Side-chain chemistry at an antibody interface with glycine cleavage system H protein

This site on glycine cleavage system H protein asks a binder to cover small nonpolar side chains that lie among many acidic ones. Burying the former is generally favorable, but taking water away from a carboxylate is costly unless a polar partner replaces it. The binder considered here is an antibody Fv. All structures and binding outcomes below come from a structure prediction model, and none has been measured.

Target sequence: MNHPSELKYATTHEWVRIEGDLIVTGISDHAQDALGDLVYVEVPEVGSHMTAGTQAGVVESVKTASDIHAPVSGTVVEVNTALEDDPDFINDEPYGKGWIYKMKPDNIADVDQLLSNTDYEAGL

Starting Fv: VH: QVQLVQSGAEVKKPGASVKVSCKAFGYTFTNYGIHWVRQAPGQGLEWVGWIIPKKGTTRYAQKFQGRVTMTRDTSISTAYMELSRLRSDDTAVYYCARAASKWLGFAAAYWGQGTMVTVSS VL: DIQMTQSPSSVSASVGDRVTIACQASQSVRNYLNWYQQRPGKAPQLLIYKASSLASGVPSRFSGSGSGTDFTLTINSLQPEDFATYYCQQTLDTPLTFGGGTKLEIK

Predicted complex (target, then binder):
């Protein structure tokens, strides 16, 4: 399992990468492995505002459905439309092509309150 | 229009196998999951499993694990369910059903006409 | 496996009546619950997904509510075509289990 040290993580298994004044988020390598092959991803609506910890979307594997949570409060600015046809990018490249959406955080400093990779792995 | 057409009724003896086909029309077959659901006479619905045609990935209800195999042939837009070591309590109508949309994989919106499988000695 | 219990198993009603059908899950399924209608001799049809969303083409007299473990299907002002069997189905975790069904009969 791979949890890059440059990312931050939520207890609900979302990862966060800072890109300028935006964040990019998806689900961790642990989460995609536990879910198995994904067949459907519901992405959030561009322009919607999310409150930290609330549902931003859904992933469905062949086994289960699971909520995707907003890691911090902010406004969605971009979604990964490739996941409509290729949800398995999340399985194959959870930190690359498997990114799910980008948001403009209300306060970028909120990302500092998320887990490091070592703290995230300790809670698995 | 989306349509699923299933193979005809089957009569089998205990211990035999049956393979039911489900041919899809009116959409891109590989874009949506196919569920299999059965209904014994006078009884409710029972989920058997499903297949994701793009990769052939399957998930089965535990009670059928080891006896059911779901496959597909993408060249003819057809899904199959094979149930082996048949017992009299496998007598049921077997339905195939397509997922409602790409974002509602677990919702079964388009149903085949059903295939009656009768298991008797 | 998540068990789904429907009640009542049957109900008699007249055209124009309001009917409610209950569905209870053995554990929380959040809003991952569908409702299906099955007319005699026909395949099931999806009515409601995600507890409360109407499927395409479903009349507004149908509504769903609930979350967690307790769900309700409501049919306002029954029509002759509504006399059928109704099934709930949880869609959180496979196997995607159905309730035992509720048969709605004409009085």
């Amino acid at each position: 399992m791979n949890h890059p040290s440059e990312l931050k993580y939520a207890t609900t298994h979302e990862w966060v990468r800072i890109e300028g004044d935006l964040i990019v988020t998806g689900i961790s390598d642990h989460a995609q492995d536990a879910l198995g092959d994904l067949v459907y991803v519901e992405v959030p609506e561009v322009g919607s505002h999310m409150t930290a910890g609330t549902q931003a979307g859904v992933v469905e594997s062949v086994k289960t459905a699971s909520d995707i949570h907003a890691p911090v409060s902010g406004t969605v600015v971009e979604v990964n439309t490739a996941l409509e046809d290729d949800p398995d990018f999340i399985n194959d490249e959870p930190y690359g092509k498997g990114w799910i959406y980008k948001m403009k955080p209300d306060n970028i400093a909120d990302v500092d309150q998320l887990l490091s990779n070592t703290d995230y792995e300790a809670g698995l | 229009q989306v349509q699923l057409v299933q193979s005809g009724a089957e009569v089998k003896k205990p211990g035999a196998s049956v393979k039911v086909s489900c041919k899809a029309f009116g959409y891109t077959f590989t874009n949506y999951g196919i569920h299999w659901v059965r209904q014994a006479p006078g009884q409710g619905l029972e989920w058997v499993g499903w297949i994701i045609p793009k990769k052939g990935t399957t998930r089965y209800a535990q009670k059928f694990q080891g006896r059911v195999t779901m496959t597909r042939d993408t060249s003819i837009s057809t899904a199959y369910m094979e149930l082996s070591r048949l017992r009299s309590d496998d007598t049921a109508v077997y339905y195939c059903a397509r997922a409602a949309s790409k974002w509602l994989g677990f919702a079964a919106a388009y149903w085949g006409q059903g295939t009656m499988v009768t298991v008797s000695s | 496996d998540i068990q789904m219990t429907q009640s009542p198993s049957s109900v008699s009603a007249s055209v124009g009546d309001r009917v409610t059908i209950a569905c209870q899950a053995s554990q929380s399924v959040r809003n991952y619950l569908n409702w299906y209608q099955q007319r005699p001799g026909k395949a099931p049809q999806l009515l409601i997904y995600k507890a409360s969303s109407l499927a395409s083409g479903v009349p507004s007299r149908f509504s769903g509510s609930g979350s967690g473990t307790d769900f309700t299907l409501t049919i306002n002002s029954l029509q002759p075509e509504d006399f059928a069997t109704y099934y709930c189905q949880q869609t959180l975790d496979t196997p995607l289990t159905f309730g035992g069904g509720t048969k709605l009969e004409i009085k």

Antibody residues carry H: for the heavy chain or L: for the light chain, and target residues have no prefix. Numbering is sequential along each chain. Each mutant is compared with the parent, meaning the best design up to that point.

H:F106D, in CDR-H3, is predicted to destabilize the complex. The parent's phenylalanine rests against Glu60, Thr64 and Ala65, and its backbone hydrogen bonds to Glu60. The mutant cannot be placed reliably, but losing the ring and bringing a carboxylate near Glu60 are both plausible costs. The parent keeps H:Phe106.

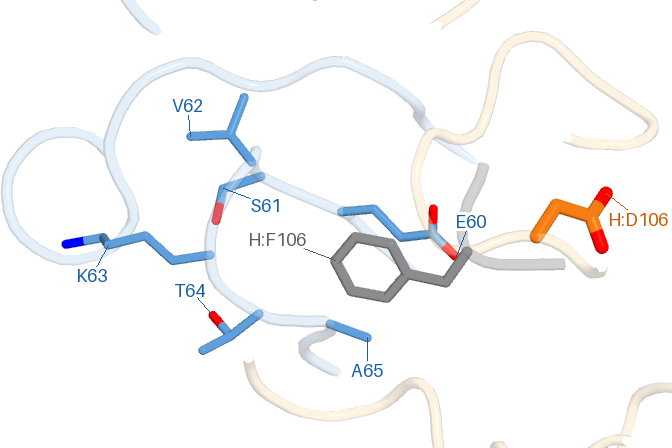
H:F106D is overlaid on the parent's pose near Glu60, Thr64 and Ala65, with the old side chain gray, the new one orange and target residues blue. Only one of the repeated predictions is pictured each time, with dashes for its possible hydrogen bonds; the discussion ignores those that don't recur across predictions.

With H:R59S, in CDR-H2, the modelled interface is essentially unchanged in quality. Arginine touches Val62 and Lys63, whereas serine reaches only Val62. The lost contact may be offset by removing a positive charge beside Lys63. The mutation is not retained.

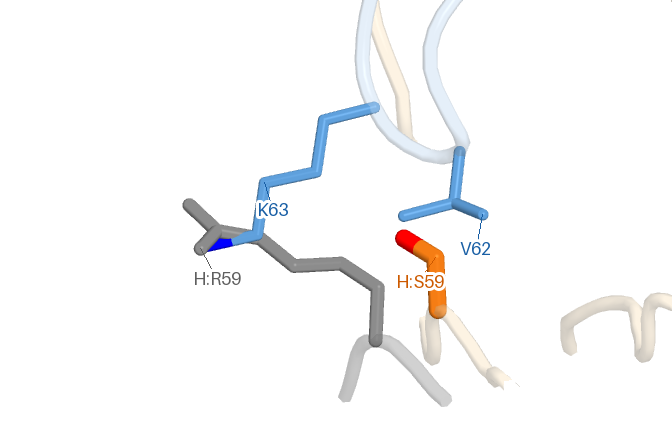
H:R59S is shown with target Val62 and Lys63.

The predicted effect of L:D93I, in CDR-L3, is strongly negative. Aspartate lies against Thr64, and the isoleucine mutant yields no dependable binding geometry. A branched hydrocarbon may be a poor neighbor for the threonine hydroxyl, though there are no new contacts to confirm this.

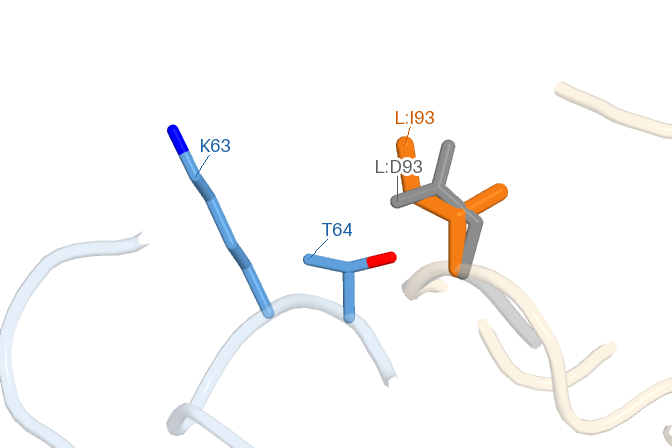
L:D93I appears beside target Lys63 and Thr64.

H:G105Q, in CDR-H3, improves the modelled interface. Glycine offers a backbone hydrogen bond to Glu60, while glutamine instead lays its side chain against Val39. Elsewhere, H:Lys55 gains a salt bridge to Asp92, and H:Arg59 leaves Val62 and has its charge close to that of Lys63. H:Phe106 stops packing against Glu60, and L:Tyr32 loses its hydrogen bond to Asp67. The added cover on Val39 and the new salt bridge apparently outweigh these costs. This mutant becomes the parent.

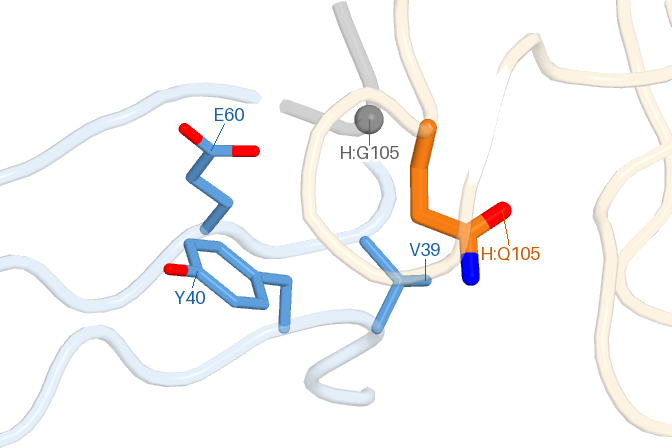
H:G105Q is drawn with target Val39, Tyr40 and Glu60.

After H:I52N, in CDR-H2, the modelled interface deteriorates sharply. Isoleucine spans Val39 and Val62, matching hydrocarbon with hydrocarbon. No reliable pose emerges for the mutant, but asparagine is of roughly similar size, so its polarity is the likely problem on this nonpolar patch.

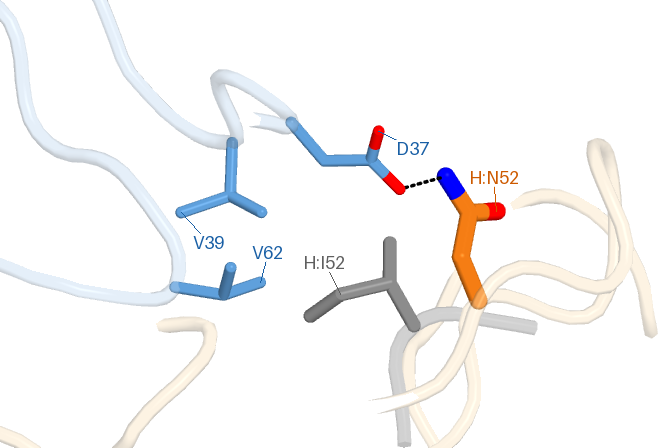
H:I52N is seen with target Asp37, Val39 and Val62.

L:D93E has a negative predicted effect. In the current parent, aspartate only grazes Lys63 and Thr64, and the longer glutamate makes fuller contact with Thr64. The contacts therefore do not explain the decline, although keeping the negative charge is evidently not enough.

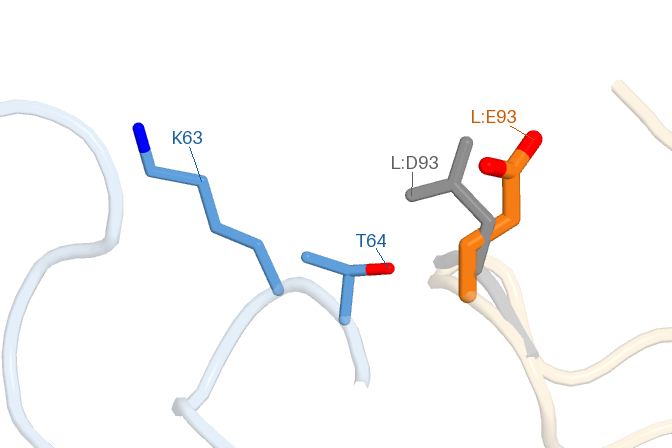
L:D93E is shown next to target Lys63 and Thr64.

H:W50F, in CDR-H2, is predicted to destabilize the complex. Tryptophan covers Val39 and Val62 and hydrogen bonds to the Val62 backbone. Phenylalanine, smaller and without a ring NH, keeps only the packing against Val62. H:Phe106 shifts from Thor64 to Val39, and H:Arg59 no longer holds its charge near Lys63. Neither adjustment seems to replace the indole's combination of breadth and hydrogen bonding.

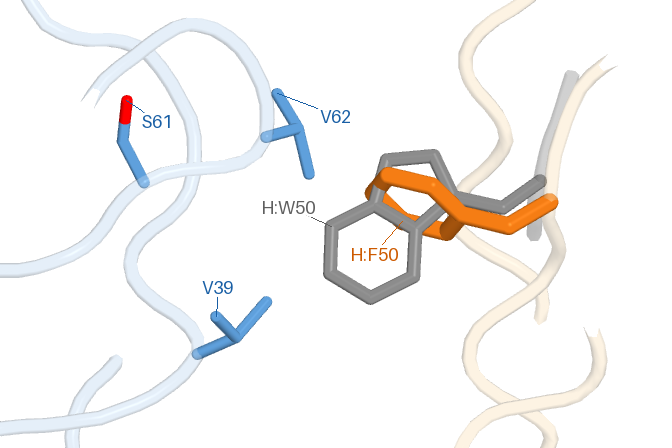
H:W50F appears with target Val39, Ser61 and Val62.

For L:Y32H, in CDR-L1, the predicted effect is large and negative. Tyrosine sits against Ala65, whereas histidine merely brushes Val58, Ala65 and Asp67. L:Arg30 gains packing against Asp67 and L:Lys50 pairs with Glu42, while the H:Lys55 salt bridge to Asp92 disappears. The smaller ring probably leaves this part of the interface underfilled.

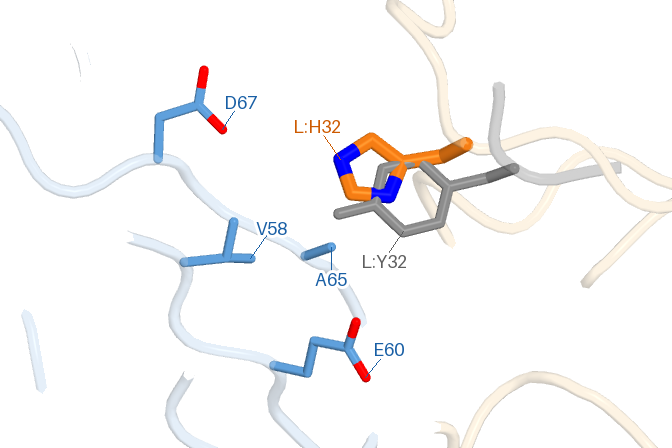
L:Y32H is drawn among target Val58, Glu60, Ala65 and Asp67.

H:W103K, in CDR-H3, is predicted to stabilize the complex. Both side chains lie against Tyr40, so the contacts offer no clear reason. Lysine can pack through its methylene groups while leaving its tip in water, which may suit the position better than a bulky indole. The mutation joins H:G105Q in the parent.

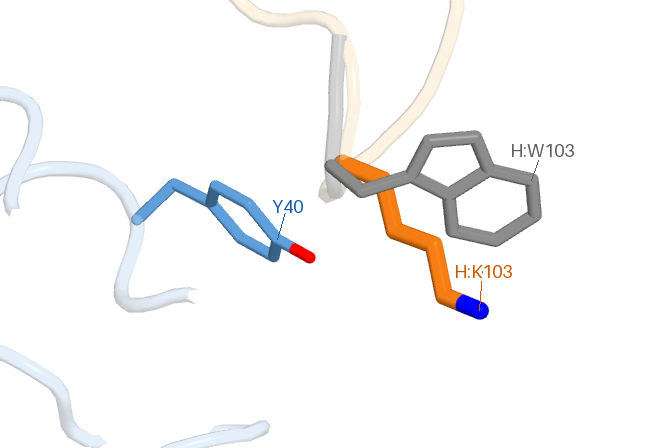
H:W103K is shown beside target Tyr40.

The modelled interface deteriorates with L:D93G. Aspartate now hydrogen bonds to Thr64 in the parent, and glycine leaves only glancing contact with Lys63 and Thr64. H:Arg59 returns to Val62, but this apparently does not make up for the missing bond or for a more flexible loop.

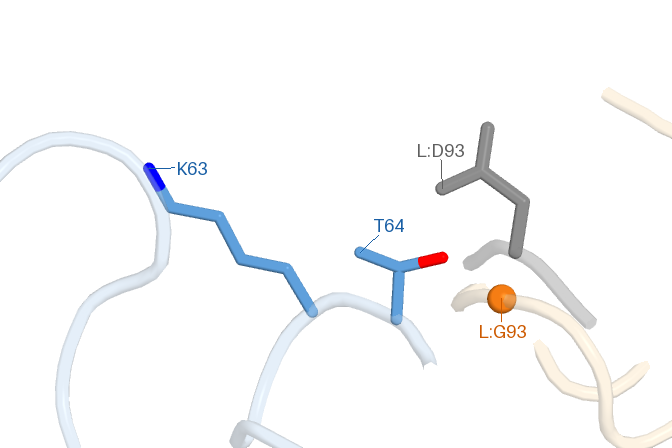
L:D93G is seen with target Lys63 and Thr64.

H:K103R is predicted to be neutral. Arginine meets Tyr40 as lysine does, and both are long and positively charged, so the guanidinium group seems to add nothing useful. Lysine stays in the parent.

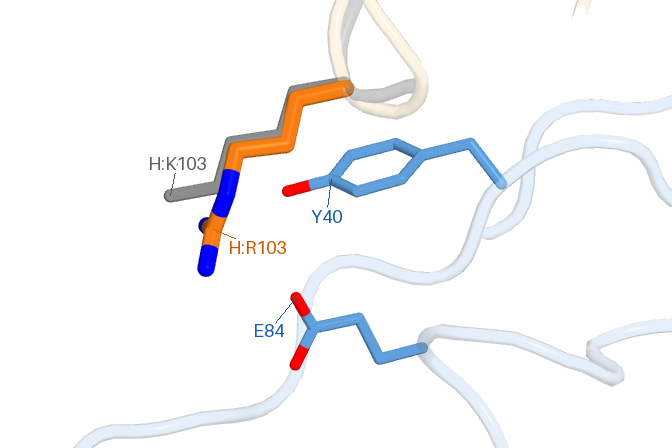
H:K103R appears next to target Tyr40.

L:T94D, in CDR-L3, has a negative predicted effect. Threonine nestles against Lys63 and hydrogen bonds to its backbone through both side chain and main chain. Aspartate preserves only the main-chain bond and forms no salt bridge with the lysine. H:Trp50 also loses its bond to the Val62 backbone, although H:Arg59 gains contact with Val62 and L:Tyr32 packs against and hydrogen bonds to Glu60. Threonine's fit to the backbone appears to matter more than an opposite charge.

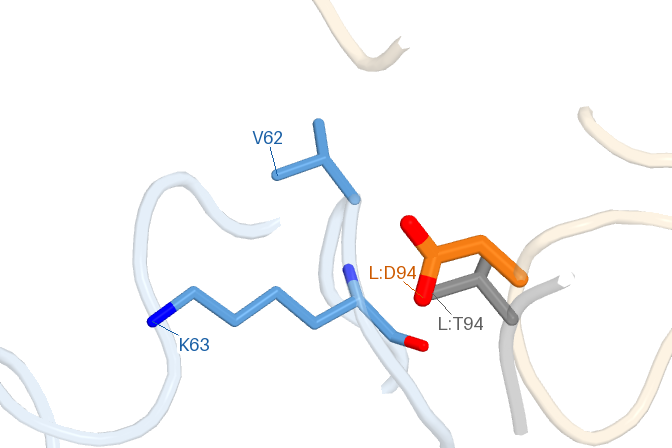
L:T94D is drawn with target Val62 and Lys63.

With L:L96F, also in CDR-L3, the modelled interface improves. Leucine has no persistent contact with the target, and phenylalanine only skims Lys63. The larger changes are at Glu60, which gains packing and a hydrogen bond from L:Tyr32 and a salt bridge from L:Lys50. The benefit is probably indirect, with the larger ring adjusting nearby loops. This mutation is carried forward with H:G105Q and H:W103K.

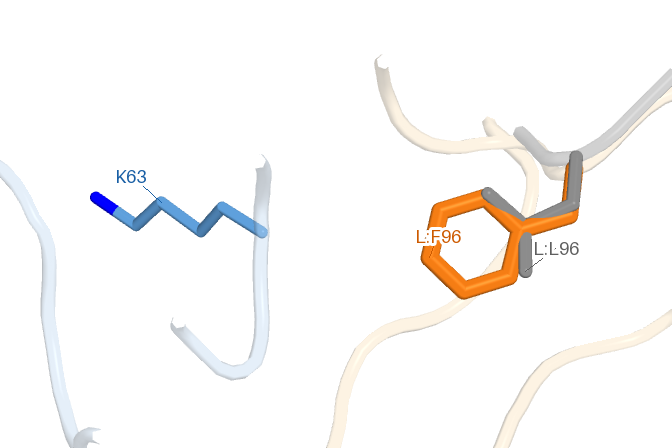
L:L96F is shown with target Lys63.

L:Y32N is predicted to destabilize the complex severely. The parent's tyrosine hydrogen bonds to Glu60 and covers both Glu60 and Ala65, while asparagine hardly reaches Ala65. H:Phe106 picks up Ser61 and L:Arg30 bonds to the Ala65 backbone, without rescuing the mutant. As with histidine, a shorter polar side chain seems unable to supply tyrosine's reach.

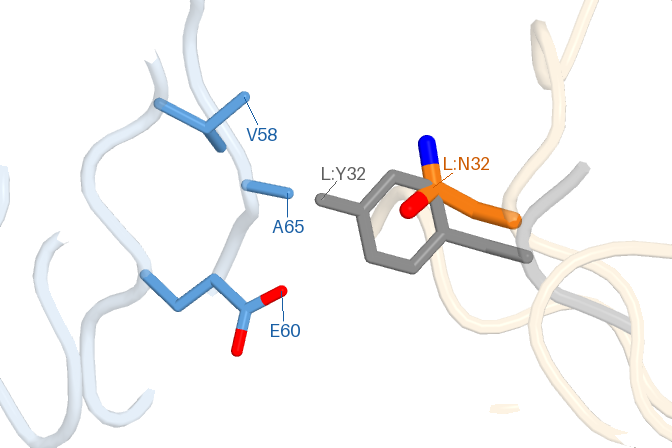
L:Y32N appears with target Val58, Glu60 and Ala65.

H:K103E makes no appreciable difference to the prediction. Glutamate keeps the contact with Tyr40 despite the reversed charge. This argues against attraction to the acidic target as the reason lysine outperforms tryptophan, and points instead to a preference for a flexible, hydrophilic side chain. The parent retains lysine.

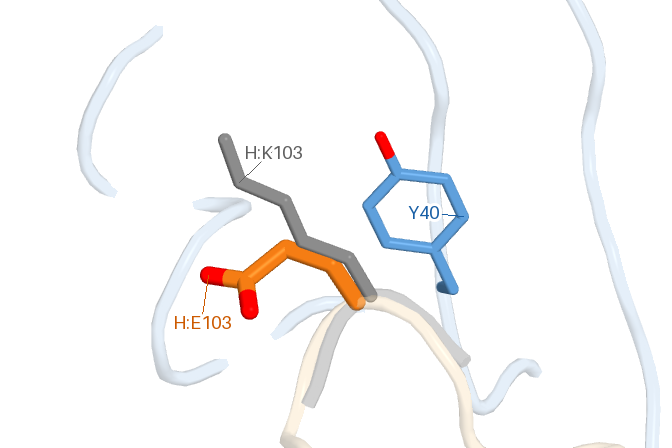
H:K103E is seen beside target Tyr40.

With H:Q105L, the modelled interface deteriorates greatly. Leucine still touches Val39, as glutamine does, but H:Trp50 loses its own contact with that valine. The salt bridges from H:Lys54 to Asp88 and from H:Lys55 to Asp92 also vanish. Leucine branches closer to the backbone and may crowd the patch enough to unseat CDR-H2.

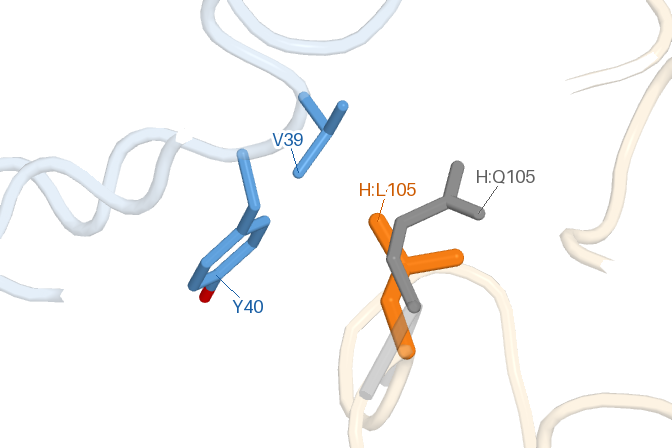
H:Q105L is drawn with target Val39 and Tyr40.

The best design of the series combines H:G105Q, H:W103K and L:L96F. Its interface is modelled with confidence, and its predicted improvement over the starting Fv is large.

Final Fv: VH: QVQLVQSGAEVKKPGASVKVSCKAFGYTFTNYGIHWVRQAPGQGLEWVGWIIPKKGTTRYAQKFQGRVTMTRDTSISTAYMELSRLRSDDTAVYYCARAASKKLQFAAAYWGQGTMVTVSS VL: DIQMTQSPSSVSASVGDRVTIACQASQSVRNYLNWYQQRPGKAPQLLIYKASSLASGVPSRFSGSGSGTDFTLTINSLQPEDFATYYCQQTLDTPFTFGGGTKLEIK

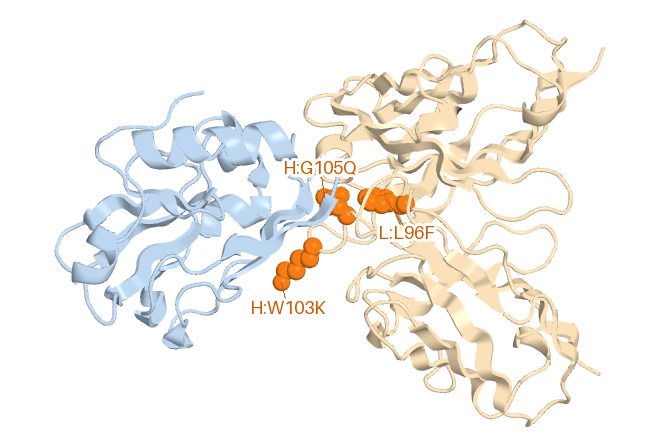
The final complex is shown with the target pale blue, the binder pale orange and the side chains changed by H:G105Q, H:W103K and L:L96F as orange spheres.

The predictions favor a binder that covers Val39 and Val62 with nonpolar side chains, using H:Ile52 together with H:Trp50, whose indole also bonds to the target backbone. Beside them, H:Gln105 is preferred over glycine or leucine, and H:Phe106 over aspartate. In the light chain, they favor the full ring and hydroxyl of L:Tyr32 at Glu60 and Ala65, the short polar side chains of L:Asp93 and L:Thr94 along Lys63 and Thr64, and the aromatic L:Phe96 as likely support.

Around this center, H:Lys54, H:Lys55, H:Lys102, L:Arg30 and L:Lys50 pair with target carboxylates in the model, although no mutant tests them directly. There is latitude at H:103, where lysine, arginine and glutamate fare alike, and at H:59, which accepts serine. The predictions argue against making H:52 polar, shrinking the rings at H:50 or L:32, putting aspartate at H:106 or L:94, and trading the polar residues at H:105 or L:93 for branched hydrocarbons.